Biochemist: A phenylalanine sits on a helix in this site, with arginines close by. The target is a ribonuclease P protein component from an unclassified Planctomycetota bacterium.

Target sequence: MTDFRFRKRDRIRLQRDFDRVFRRRCAVSNGRIVVYACENGLTHARLGLSVSRKVGKSVFRNRWKRLLREAFRLSRQNIPGGVDYVVIPRPGWEPELKTLMRDLPYLARRAVKKLNRSANRTRPQTETASRPTAGNDPSPRPPEGDRPPDMP

Starting minibinder: QRRAERRRFAELMRADGFELWVEANPEAVAGRSEEEIRERFERRFQRASRRYLREGAGIRAFILFIIDRPIF

Backbone model:
Amino acid sequence: MTDFRFRKRDRIRLQRDFDRVFRRRCAVSNGRIVVYACENGLTHARLGLSVSRKVGKSVFRNRWKRLLREAFRLSRQNIPGGVDYVVIPRPGWEPELKTLMRDLPYLARRAVKKLNRSANRTRPQTETASRPTAGNDPSPRPPEGDRPPDMP
Amino acid sequence: QRRAERRRFAELMRADGFELWVEANPEAVAGRSEEEIRERFERRFQRASRRYLREGAGIRAFILFIIDRPIF
Repeated sequence: MTDFRFRKRDRIRLQRDFDRVFRRRCAVSNGRIVVYACENGLTHARLGLSVSRKVGKSVFRNRWKRLLREAFRLSRQNIPGGVDYVVIPRPGWEPELKTLMRDLPYLARRAVKKLNRSANRTRPQTETASRPTAGNDPSPRPPEGDRPPDMP
Repeated sequence: QRRAERRRFAELMRADGFELWVEANPEAVAGRSEEEIRERFERRFQRASRRYLREGAGIRAFILFIIDRPIF
């Protein structure tokens, strides 16, 4: 099923979520846009936009926002889920839908690769005391063989 | 605790920010020596870091300032 809508649940809206994504320090760029990524604990991807005044005037910045949301919506099947993405357009470029539909999934996948590499470096503080083996018996199989014996 | 976290983030951004800045500005850095590029980035980073650590700028403003196009 392809859901091409861009819904409220697809957006990063809260300041603390933007900050969390930036603090994760996983970013890539192709010179036209920068994509930050952070694990989000959900099954779907979310999109946040950060469009600087240096990109242009209000109408132009709003055009960037619209086309980025559209590209995300239309290319969602190619964007890894479970990740929050903050996208930052660079000054000096004009947004084009077809270009963004190609570039956004590509950069998202690159950013997730970087996320996965850096997850290994941020080892949790939980040092492994050796975990006692739970000496659990395996569960019996479902009782398919739970038939009464034949009794004459 | 928040101040120590911001200071640590700023220090980590020195290396990460340079890499990102180069990726984000390929045309502006093309044909220049790495030494020139690193010097220019360091000056930007110091200004951005001061704003972030001393003047209460948010993390978004810090990052946007870092990746901005250099003036050579």

Structural biologist: That is the target's F22. Every structure, gain, loss and tie here is computed rather than measured.

Biochemist: The first trial makes binder substitutions E27M and I59V. Loop residue E27 grazes target W93, and I59, in helix 3, lies against target D19, F22 and R23. Is binding strengthened, weakened or preserved?

Structural biologist: Weakened, by this estimate, so the start remains the current lead. M27 has no steady partner and V59 reaches only target F22. Valine may be too short, though either substitution could contribute.

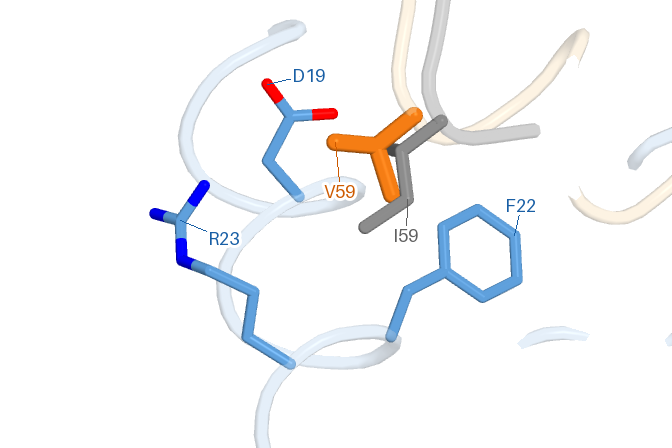
I59V beside target D19, F22 and R23, with the old side chain gray, the new orange and the target's residues blue. Throughout, dashed lines are the polar contacts of just the one model drawn; some don't hold up in repeat predictions, and the text doesn't count them.

Biochemist: Next come A24V, I59L and R60Q. A24, in helix 1, skims target S29, G31, V34 and R90; R60, next to I59, rests on target F22 and S50. Does the binder attach better?

Structural biologist: No, far less well in the prediction, with no reliable pose. Valine might crowd position 24.

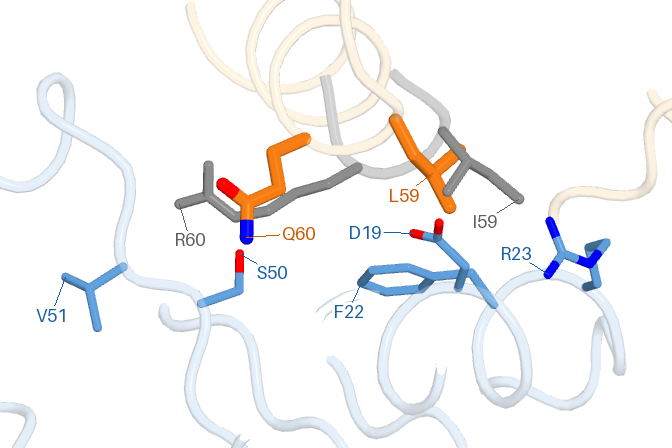
R60Q and I59L overlaid on the earlier pose, near target F22, R23 and S50.

Biochemist: What happens when R60Q comes with R7E and E39A, at positions lacking steady target contact?

Structural biologist: Predicted binding stays about level, and the lead stands. Q60 keeps target F22 and hydrogen-bonds to target Q15 and S50, so glutamine seems tolerable.

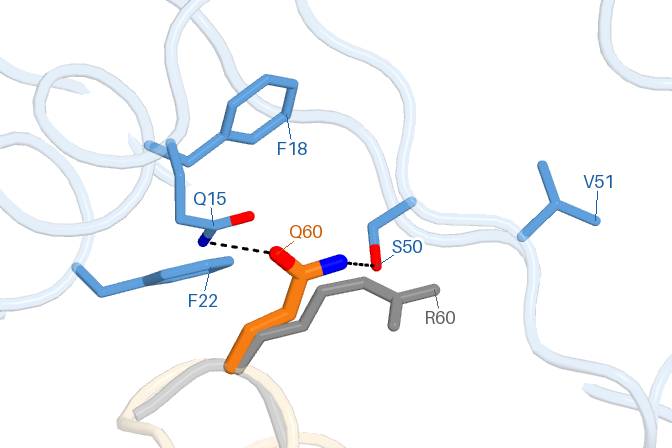
R60Q with target Q15, F22 and S50.

Biochemist: Take E19P, I63L and D68A. E19 and D68 form salt bridges with target K114 and K54 respectively; I63 contacts target F22 and Y36. Stronger or weaker?

Structural biologist: Far weaker, as modelled, and the pose is uncertain. Proline may disrupt helix 1, and both salt-bridging acids are gone.

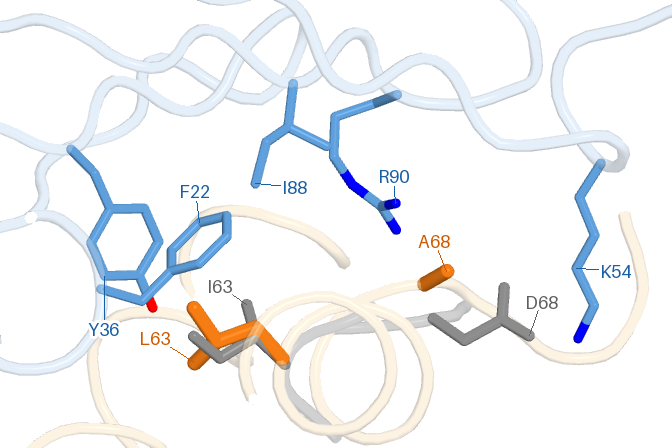
I63L and D68A overlaid on the earlier pose, near target F22, Y36 and K54.

Biochemist: Suppose we swap in M13F and I37R. M13 leans on target R25, while I37, in helix 2, has no steady partner. An upgrade?

Structural biologist: Yes, a predicted upgrade, and the new lead. F13 only brushes target R25 and Y36, and R37 stays clear. Binder D68 gains a salt bridge to target R90, while E19 loses target K114 and I67 loses target I88. These contacts don't clearly explain the gain.

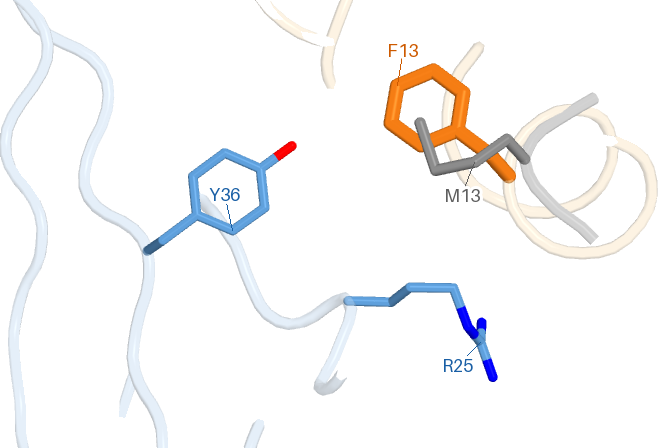
M13F beside target R25 and Y36.

Biochemist: Q1L and R8Q replace residues without lasting target contacts. Do they reduce affinity?

Structural biologist: No, computed affinity is about unchanged, and neither is kept. L1 reaches target R23, apparently to little effect.

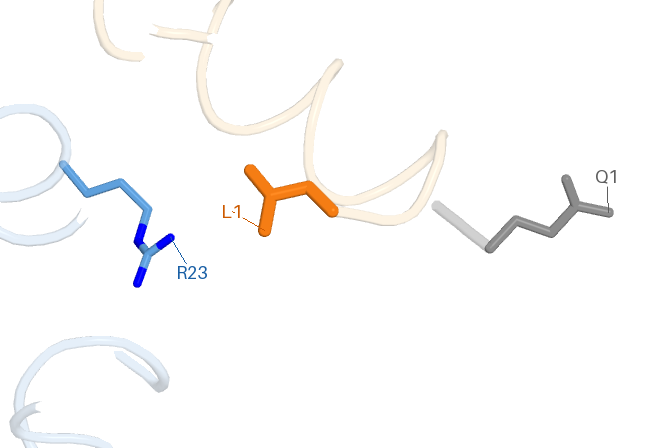
Q1L beside target R23.

Biochemist: What is your estimate for R3P, L53S and R69M? Only R69 has a target neighbour, the similarly charged R90.

Structural biologist: They weaken predicted binding and are dropped. The pose shifts, M69 hardly meets target R90, and binder R60 trades target F18 for S50. Proline and serine might unsettle their helices, outweighing any relief of repulsion.

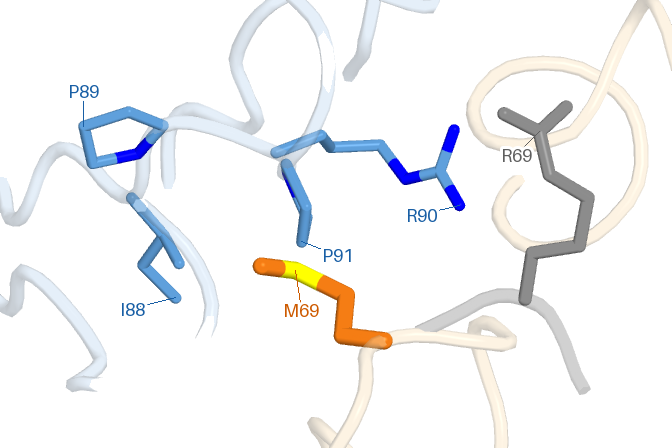
R69M near target R90 and P91.

Biochemist: Now L12V and E23L. L12 touches target R25. E23 hydrogen-bonds to the backbone of target S29 and G31 and pairs with target R110. Is attachment better?

Structural biologist: No, it is predicted to be far poorer, in a shifted pose. V12 keeps target R25, but L23 merely grazes target S29 and G31. Losing the carboxylate's polar bonds is the likely cost.

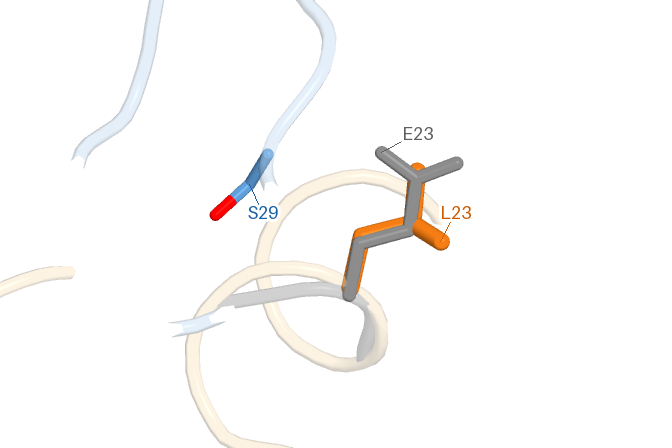
E23L beside target S29.

Biochemist: What happens with V22Q, I59L and I67A? V22 has no steady contact, I59 covers target D19, F22 and R23, and I67 rests on target R90, hydrogen-bonding through backbone.

Structural biologist: Predicted binding improves, making this the current lead. Q22 stays free, L59 keeps the same partners, and A67 lightly touches target V34, I88, R90 and P91. Binder E27 now forms a salt bridge with target R90 as D68 loses its own. Alanine may let that region resettle, but no substitution is isolated.

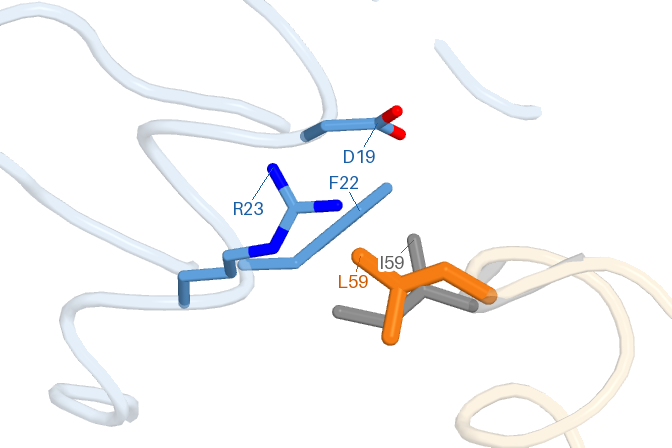
I59L against target D19, F22 and R23.

Biochemist: Consider A24V, P26A and R60Q. A24 now makes a backbone hydrogen bond with target R90, P26 touches target G31, and R60 lies on target F18 and F22. Stronger or weaker?

Structural biologist: Much weaker computationally, without a dependable pose. Both A24V variants fare this way, whereas R60Q is tolerated elsewhere, which suggests little room at 24.

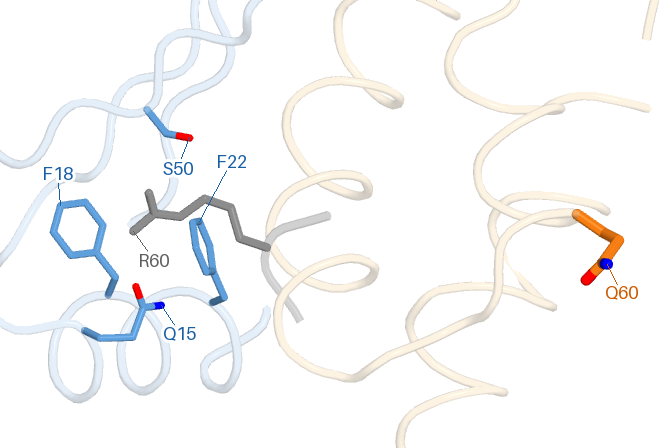
R60Q overlaid on the earlier pose, near target F18 and F22.

Biochemist: Would D16P, L64M and A67V be an upgrade? D16 pairs with target R25, L64 touches target I88, and A67 skims I88 and its surroundings.

Structural biologist: No, a large predicted downgrade, with no credible placement. Proline removes the charge and probably distorts helix 1.

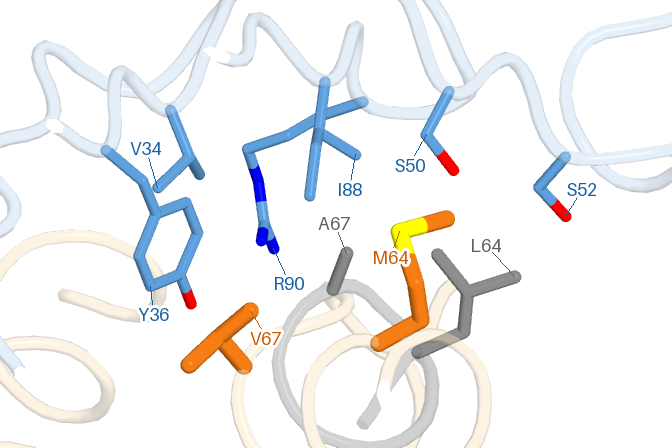
L64M and A67V near target V34, I88 and R90.

Biochemist: Do E23L, N25A and E27F reduce affinity? E23 engages target S29, G31 and R110; N25 and E27 both bond to target R90.

Structural biologist: Yes, sharply in the model, leaving the pose unresolved. Nonpolar side chains presumably cannot satisfy those arginines.

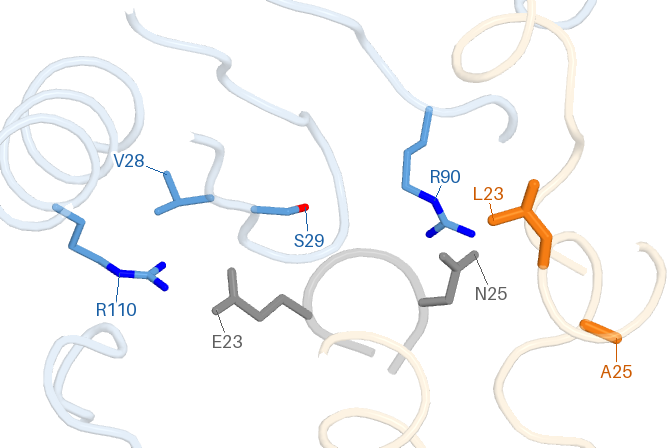
E23L and N25A overlaid on the earlier pose, near target S29, R90 and R110.

Biochemist: And your estimate for L12Y, F13L and A15V in helix 1? L12 contacts target R25, F13 brushes target R25 and Y36, and A15 has no steady partner.

Structural biologist: Binding weakens greatly, by this estimate, and no pose is trustworthy. Tyrosine may be too bulky beside target R25, but the cause is unclear.

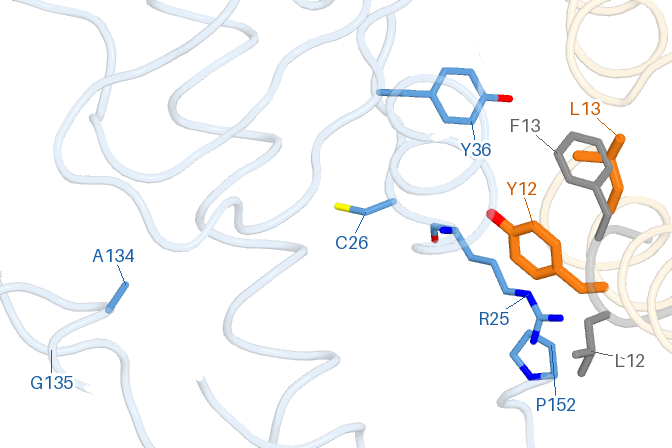
L12Y and F13L near target R25 and Y36.

Biochemist: Does the binder attach better with I63F, A67Q and D68Y? I63 sits against target F22 and Y36, A67 grazes target I88 and R90, and D68 pairs with target K54.

Structural biologist: No, far less well as computed, with no convincing pose. Each residue grows, so crowding is plausible.

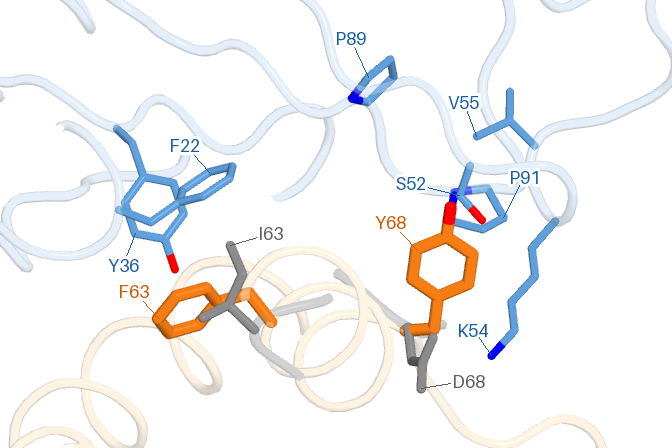
D68Y and I63F overlaid on the earlier pose, near target F22, Y36 and K54.

Biochemist: What happens with A15G, L59A and R60E? A15 is free, while L59 and R60 both cover target F22.

Structural biologist: Predicted binding deteriorates badly, and no firm pose emerges. Alanine probably uncovers that ring, and glycine may loosen helix 1.

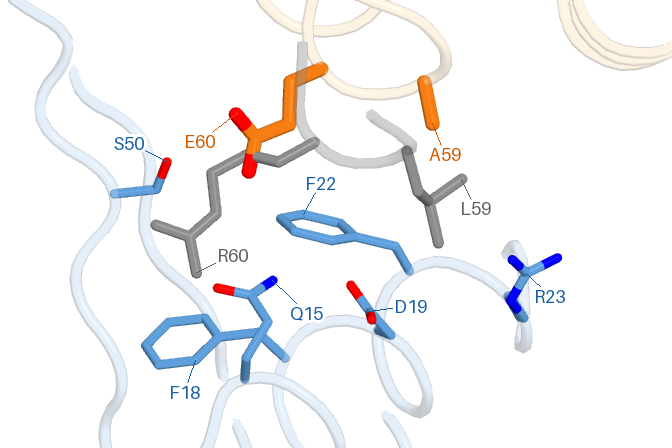
R60E and L59A near target F18, D19 and F22.

Biochemist: Then L20Y, I63L and R69W. L20 lies on target A27 and V28, I63 on target F22 and Y36, and R69 on target R90 and P91. Stronger or weaker?

Structural biologist: Far weaker in the prediction, and the placement is doubtful. The new rings may not fit, though I63L also appears in an earlier steep drop.

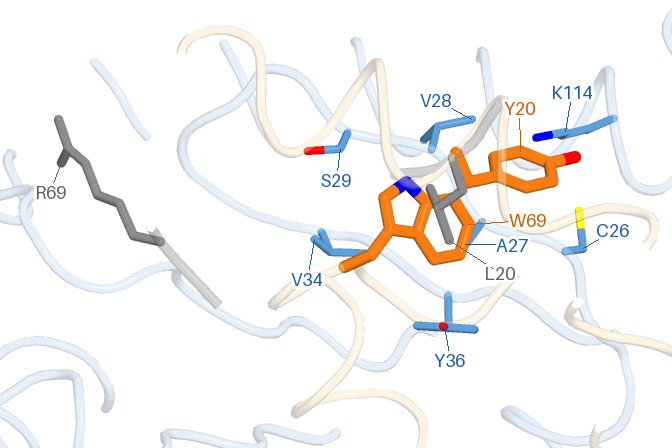
L20Y and R69W overlaid on the earlier pose, near target A27, V28 and Y36.

Biochemist: Would I63V and D68Y, changing the contacts with target F22, Y36 and K54, be an upgrade?

Structural biologist: More of a wash, computationally, so the lead holds. V63 keeps both aromatic partners, and Y68 lies against target S52, K54 and P91, perhaps offsetting the lost salt bridge. That points to I63F or A67Q in the earlier D68Y variant.

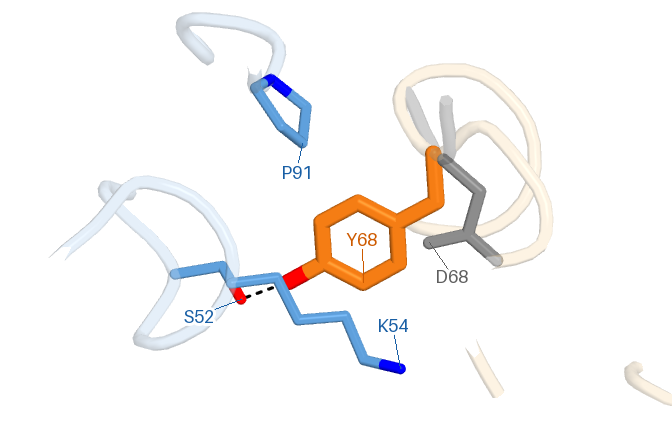
D68Y against target S52, K54 and P91.

Biochemist: Does I63V reduce affinity when paired with Q1M, at the otherwise unengaged terminus?

Structural biologist: No, predicted affinity stays about the same, and neither is kept. M1 touches target R23, and V63 again meets target F22 and Y36. A smaller beta-branched residue seems sufficient.

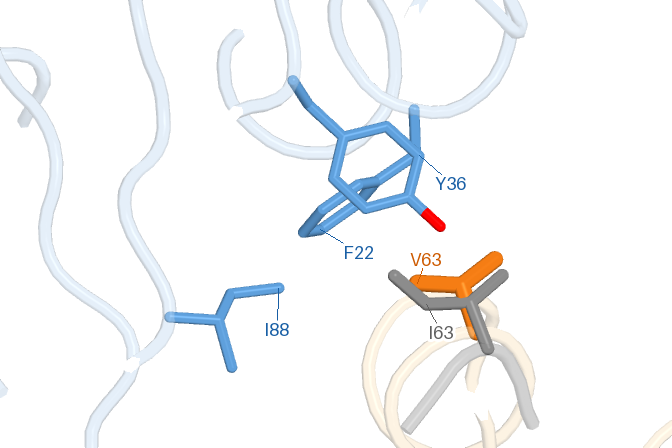
I63V with target F22, Y36 and I88.

Biochemist: What is your estimate for N25E and R60F? N25 hydrogen-bonds to target R90, and R60 rests on target F18 and F22.

Structural biologist: Predicted binding weakens greatly, with no secure pose. Glutamate may misfit the loop despite its suitable charge, or the rigid ring may clash.

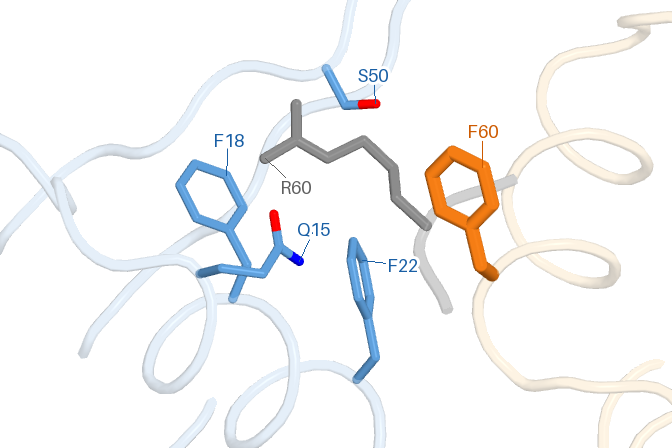
R60F near target F18 and F22.

Biochemist: Which design comes out best?

Structural biologist: The one carrying M13F, V22Q, I37R, I59L and I67A. Its predicted binding is far better than the start's, with a confidently modelled interface.

Final sequence: QRRAERRRFAELFRADGFELWQEANPEAVAGRSEEERRERFERRFQRASRRYLREGAGLRAFILFIADRPIF

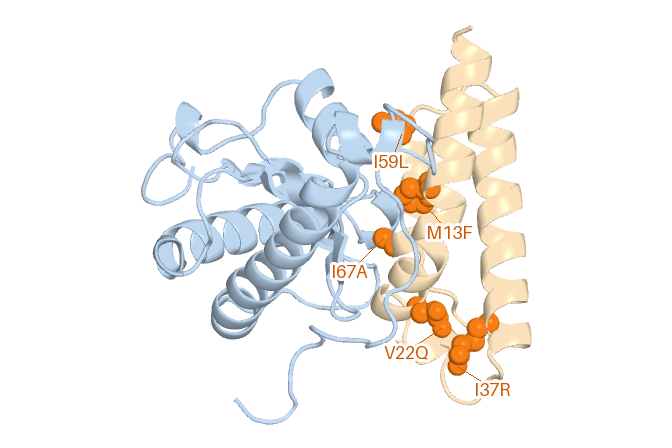
The final complex, with the target pale blue, the binder pale orange and side chains that differ from the start as orange spheres.

Biochemist: What does this target want from a binder?

Structural biologist: The predictions favor aliphatic packing around target F22 and Y36: leucine or isoleucine at binder 59, isoleucine or valine at 63, and arginine or glutamine alongside at 60. Binder L20 and L64 cover the target's strands. The target's arginines are met by polar partners: D16 for R25, E23 for R110 and the nearby backbone, and N25 and E27 for R90. Binder 68 accepts aspartate or tyrosine by target K54, and the best design has alanine at 24 and 67.

They disfavor helix prolines, leucine at 23, shortening 59, and extra bulk at 20, 24 or 63. Those substitutions all come in combinations, so the blame on each is an inference.